Reshaping a minibinder for yeast succinate dehydrogenase assembly factor 1

The starting design is a helical minibinder of 82 residues with no reliably predicted way of sitting on its target, mitochondrial succinate dehydrogenase assembly factor 1 from Saccharomyces cerevisiae. Every structure and binding verdict here is computed, not measured.

Target: MPKRLSGLQKEVLHLYRASIRTAHTKPKENQVNFVNYIHEEFGKYRNLPRKDFTTIEHLLRVGNKKIATFSHPELTNIH

Starting binder: SNRELLKELREVIKELAEAIRNSNLSENKRIMFSIILAEGKMIAYEISLAIEEADEDDEEIIEMLEEEIEELRKAIEEVKAQ

Modelled complex:
Amino acid sequence: MPKRLSGLQKEVLHLYRASIRTAHTKPKENQVNFVNYIHEEFGKYRNLPRKDFTTIEHLLRVGNKKIATFSHPELTNIH
Amino acid sequence: SNRELLKELREVIKELAEAIRNSNLSENKRIMFSIILAEGKMIAYEISLAIEEADEDDEEIIEMLEEEIEELRKAIEEVKAQ
């Protein structure tokens, strides 16, 4: 399919938006720590070759698992 | 179209950057709004990659663009209200 790259990029966008929404559910004084963590993790993705689909798909799986962990109401801060 | 909205998003990003620069924000608030600016820039970059291979009327991309533009416009109003 000639549009495989755009489908993966949309998945990355959805993951980023979901991660930011989750960070904004945390106590306001801790939100910056979650946002900084998200930006560092997505900065690593940004340095990947665009056509490295295997690595991108792996990072999406890892990211989706991390967002599920971050959604726990018991988790109020990270360092 | 999604390309027109991306141009608008880039304009709003510039407006927020200028508003932050021209403001007398406390250090904590300057950090907070600079993070919101960085979020907007990241979304604009990722959408620019997706648009190269997407339809001009892709509803998911249009929704993402409209939502981000609204979030940044709210941030501009908040900065100016400080």

Each step makes one or more swaps in the incumbent, the best binder so far.

Problem: Is D58Y, in a binder loop with no established contacts, predicted to be affinity-enhancing, affinity-reducing or affinity-neutral?

Solution: Affinity-neutral. With tyrosine replacing aspartate, the binder still has no definite placement.

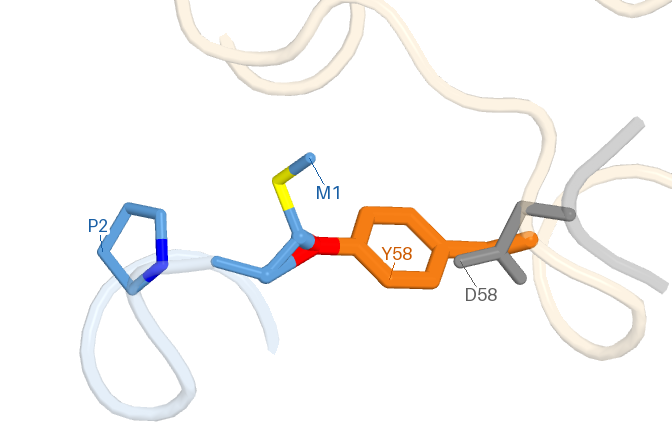
D58Y near target M1 and P2, with the old binder overlaid on the new pose, the old side chain gray, the new one orange and target residues blue. Dashes in these pictures mark polar contacts in a single prediction; the discussion ignores those that don't recur across predictions.

Problem: Binder E60, in helix 3, has no clear partner. Would E60Q be worth keeping?

Solution: Not especially; predicted binding stays just as poor. Removing the charge leaves the pose uncertain.

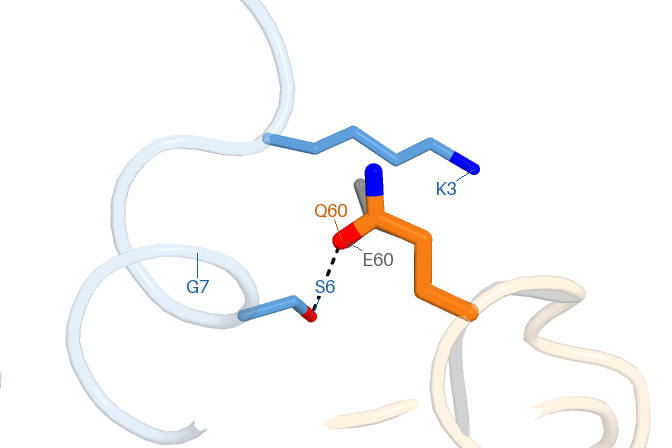
E60Q near target K3, S6 and G7, with the old binder overlaid on the new pose.

Problem: Will M42L, at a helix 2 position with no dependable contacts, let the binder engage the target more strongly?

Solution: No, it is expected to bind about as poorly. Trading one greasy side chain for another settles nothing.

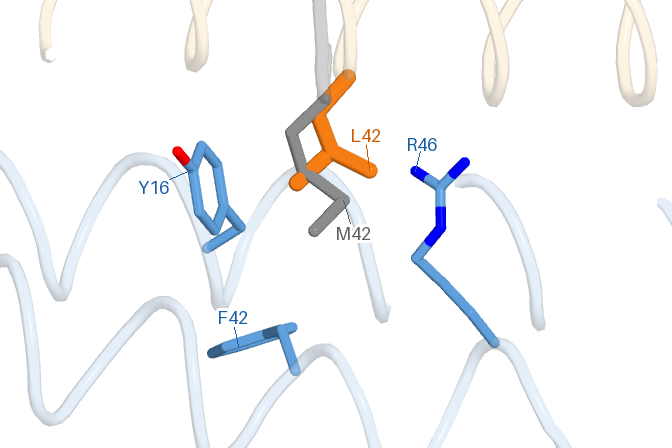
M42L with target Y16, F42 and R46.

Problem: Binder Y45, also in helix 2, likewise lacks a known partner. Would Y45Q bind better or worse than the incumbent?

Solution: Neither, by prediction. With an amide replacing the ring, the placement remains unresolved.

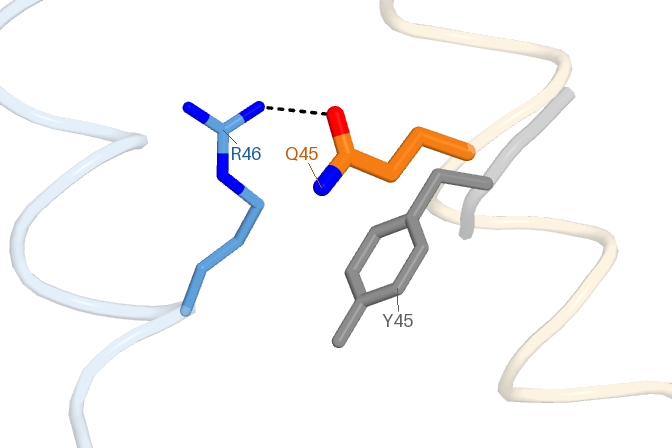
Y45Q with target R46.

Problem: How should we categorise M42E, which puts an acid in place of the binder's unanchored methionine?

Solution: As affinity-neutral in the model. No trustworthy pose emerges, and the starting design remains the incumbent.

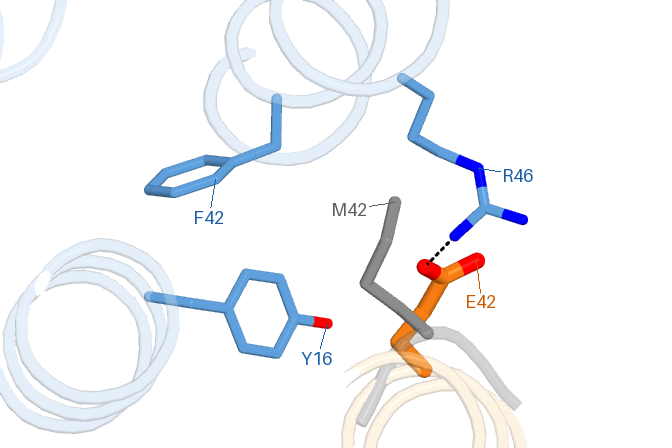
M42E with target Y16, F42 and R46.

Problem: Binder E46, in helix 2, has no defined contacts either. If E46L were adopted, would it be worth keeping?

Solution: Yes, predicted binding improves greatly, and this becomes the incumbent. The binder now docks convincingly, with L46 against target L13, Y16 and Y45. That hydrophobic patch probably welcomes leucine, whereas glutamate would have to shed water and bury its charge.

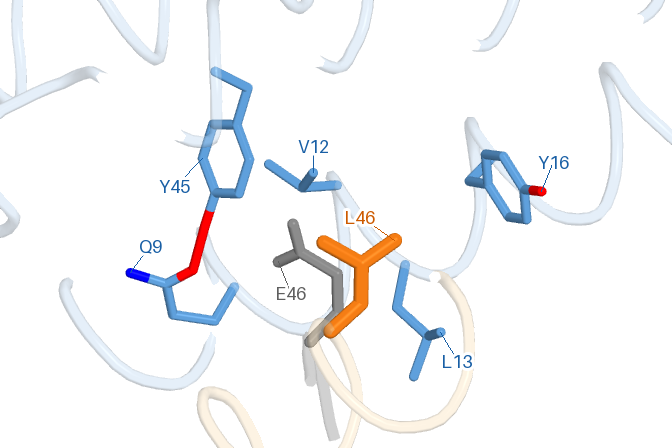
E46L with target Q9, V12, L13, Y16 and Y45.

Problem: In binder helix 2, N28 makes no lasting contact, while I43 rests on target Y16 and R17. Will N28D/I43G engage the target more strongly?

Solution: Yes, more strongly in the model, and both swaps carry forward. D28 still has no regular partner, and G43 only grazes target L13 and Y16. Binder E68 gains a salt bridge to target R17, while L46 loses target L13. Neither swap is tested alone, and the contacts offer no clear explanation for the gain.

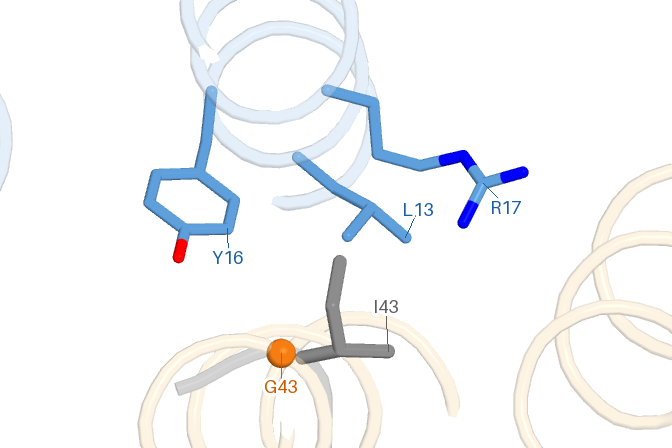
I43G with target L13, Y16 and R17.

Problem: Binder I47, in helix 2, leans on target L13. Would I47M bind better or worse?

Solution: Neither; predicted binding is about the same, so I47 stays. Methionine also covers L13, and binder E39 adds a backbone hydrogen bond with target Y16. Either hydrophobic side chain seems adequate.

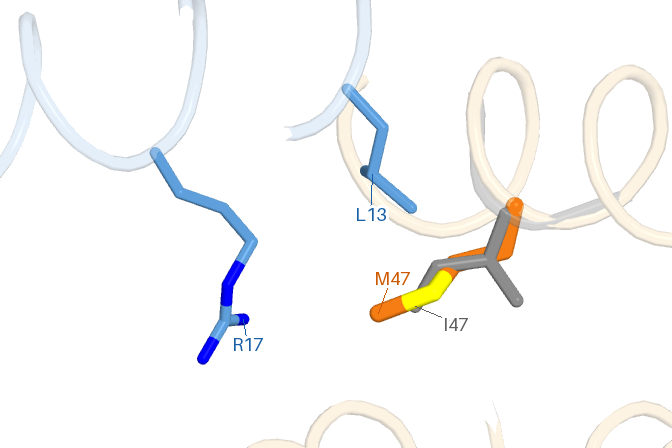
I47M with target L13 and R17.

Problem: Binder I35, in helix 2, sits against target V32 and V35. Does I35F enhance affinity, reduce it or leave it alone?

Solution: Computed affinity barely moves, and the swap is dropped. Phenylalanine keeps both valines and reaches target N36, but isoleucine may already cover the useful hydrophobic surface.

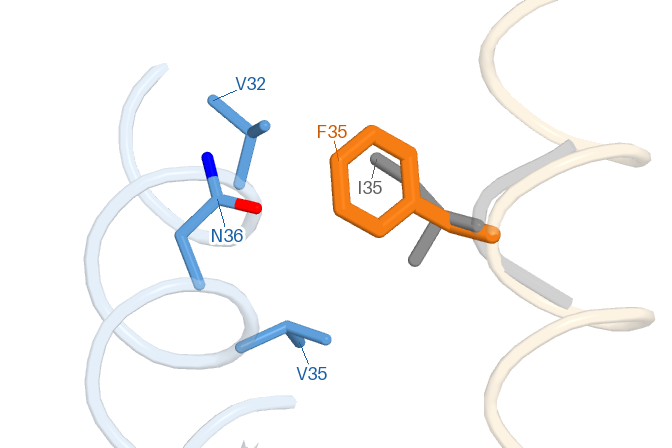
I35F with target V32, V35 and N36.

Problem: Binder E68, in helix 3, forms a salt bridge with target R17. Is E68Q worth adopting?

Solution: Not especially; modelled binding hardly changes. Glutamine only brushes R17. Binder E53 gains a hydrogen bond to the backbone of target S6, while L49 and A50 lose target Q9. The bridge appears dispensable, or its loss is offset.

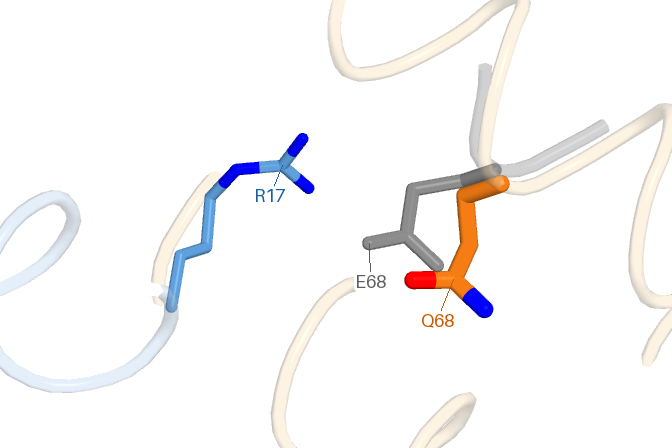
E68Q with target R17.

Problem: In binder helix 2, G43 skims target L13 and Y16, and Y45 lies against target R46. Will G43L/Y45F make the binder hold more strongly?

Solution: No, about as strongly by prediction, so the incumbent stands. L43 meets target Y16 and R17, and F45 meets target Y45 and R46. Binder E53 gains a hydrogen bond to the target's S6 backbone, but L46 loses target Y45 and E68 loses its bridge to R17. Gains and losses may cancel.

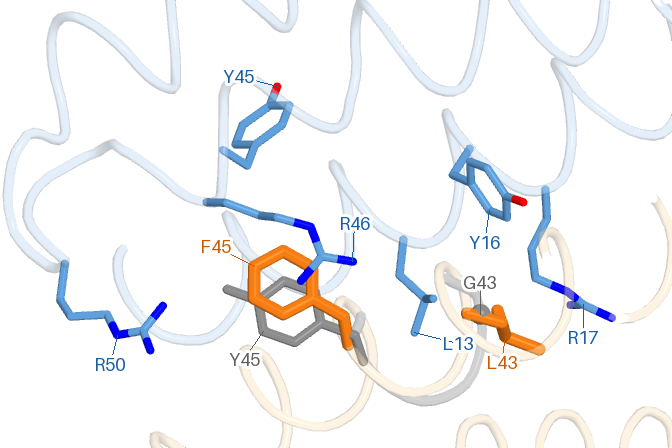
G43L/Y45F with target L13, Y16, R17, Y45, R46 and R50.

Problem: Binder E60, in helix 3, now lies against target K10 and forms a salt bridge with it. Would E60L bind better or worse than the incumbent?

Solution: Worse, the model predicts, so E60 stays. Leucine finds no stable contact. Binder M42 loses target F42 and L49 loses target Q9, although E39 gains contacts with target Y16 and V35. The likely cost is the charge pairing with lysine, which leucine cannot supply.

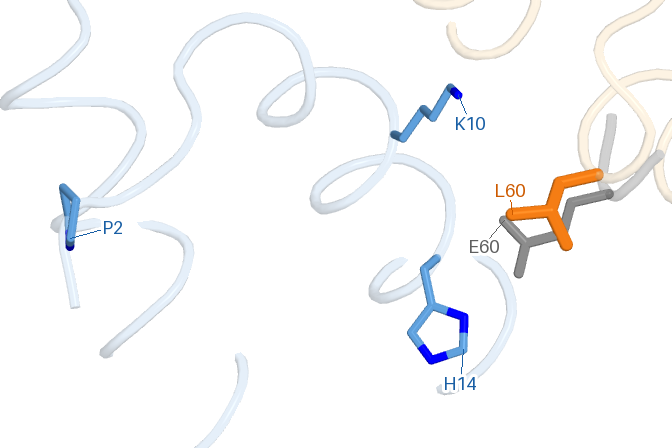
E60L with target P2, K10 and H14.

Problem: Binder L49, in helix 2, touches target Q9, Y45 and R50. Is L49T affinity-enhancing, affinity-reducing or affinity-neutral?

Solution: It is predicted to be neutral and is not kept. Threonine retains Q9 and R50, loses target Y45 and hydrogen-bonds to Q9, while binder E39 picks up target V35 and H39. These additions may compensate for the smaller hydrophobic surface.

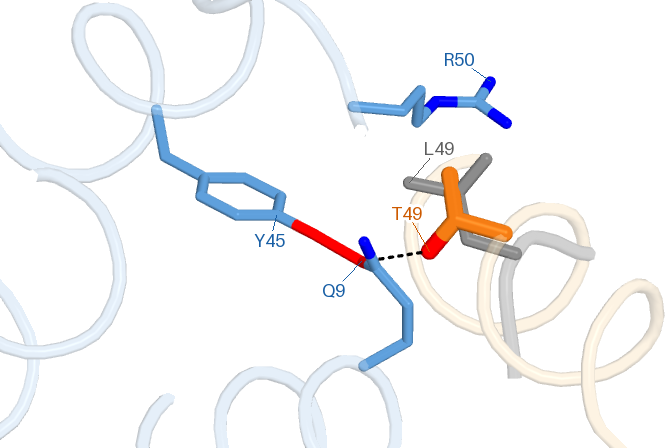
L49T with target Q9, Y45 and R50.

Problem: Binder M42, in helix 2, nestles among target Y16, H39 and F42, while E53, in a binder loop, touches target Q9. Would M42W/E53L be worth keeping?

Solution: Not especially; expected binding is little changed. Tryptophan adds target G43 and R46, leucine adds target L5 and S6, and binder L46 gains a backbone hydrogen bond with Q9. However, binder L49 loses target R50, and A50 loses Q9. The new packing perhaps comes at its neighbours' expense.

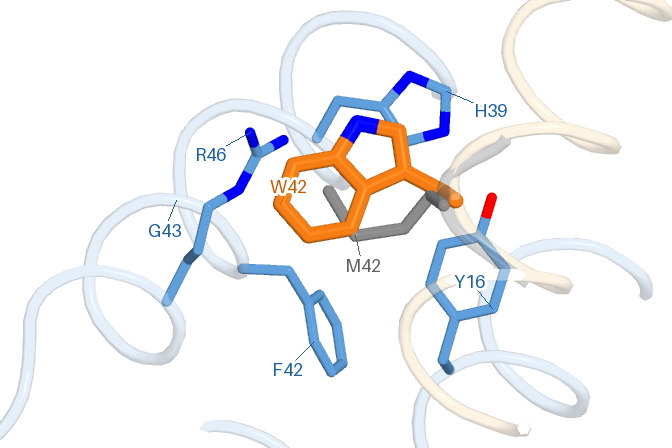
M42W with target Y16, H39, F42, G43 and R46.

Problem: Binder I61, in helix 3, scarcely reaches target K10. Will I61Y let the binder engage more strongly?

Solution: Yes, slightly more strongly in the prediction, making this the incumbent. Tyrosine lies against target K10 and L13, although binder D58 loses its salt bridge to K10. The ring's longer reach probably lets it cover the leucine and the lysine's hydrocarbon stem.

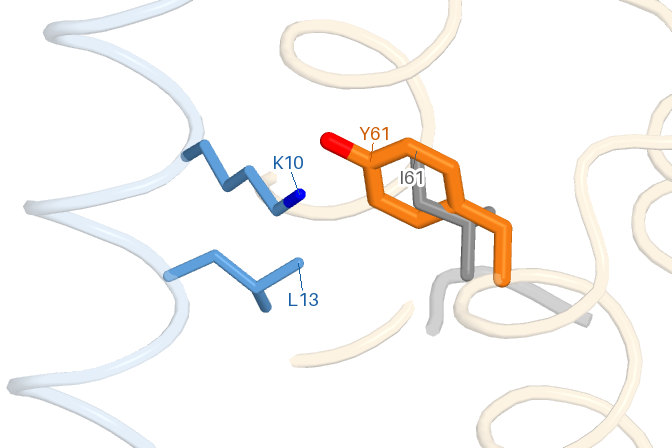
I61Y with target K10 and L13.

The best design overall carries N28D/I43G/E46L/I61Y. Its interface is modelled with confidence, and it is predicted to bind far better than the start.

Final binder: SNRELLKELREVIKELAEAIRNSNLSEDKRIMFSIILAEGKMGAYLISLAIEEADEDDEEYIEMLEEEIEELRKAIEEVKAQ

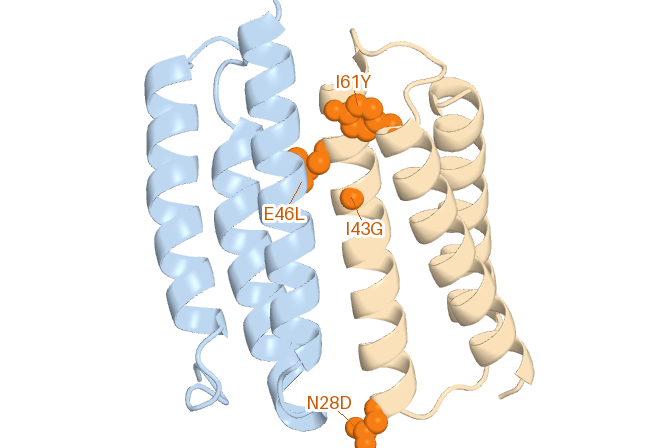
The final complex, with the target pale blue, the binder pale orange and side chains that differ from the start as orange spheres.

The predictions favor a hydrophobic centre flanked by acids. The clearest preference is for leucine over glutamate at binder position 46, facing target Y16 and Y45. Along helix 2, binder I35 covers target V32 and V35, M42 covers Y16, H39 and F42, I47 covers L13, and L49 reaches Q9, Y45 and R50. From helix 3, binder M64 meets target L13 and R17, and tyrosine at 61 brings a slight predicted benefit. D28 and G43 are favored as a pair, with their separate roles unknown.

Around that centre, binder E60 pairs with target K10 and H14, E52 with R50, E39 with H24, and E67 and E68 with R17, though the charge at 68 looks optional. The predictions argue against an acid at 46 or trading the acid at 60 for leucine. They also give little reason to add bulk along helix 2, where larger side chains reach more of the target without improving computed binding.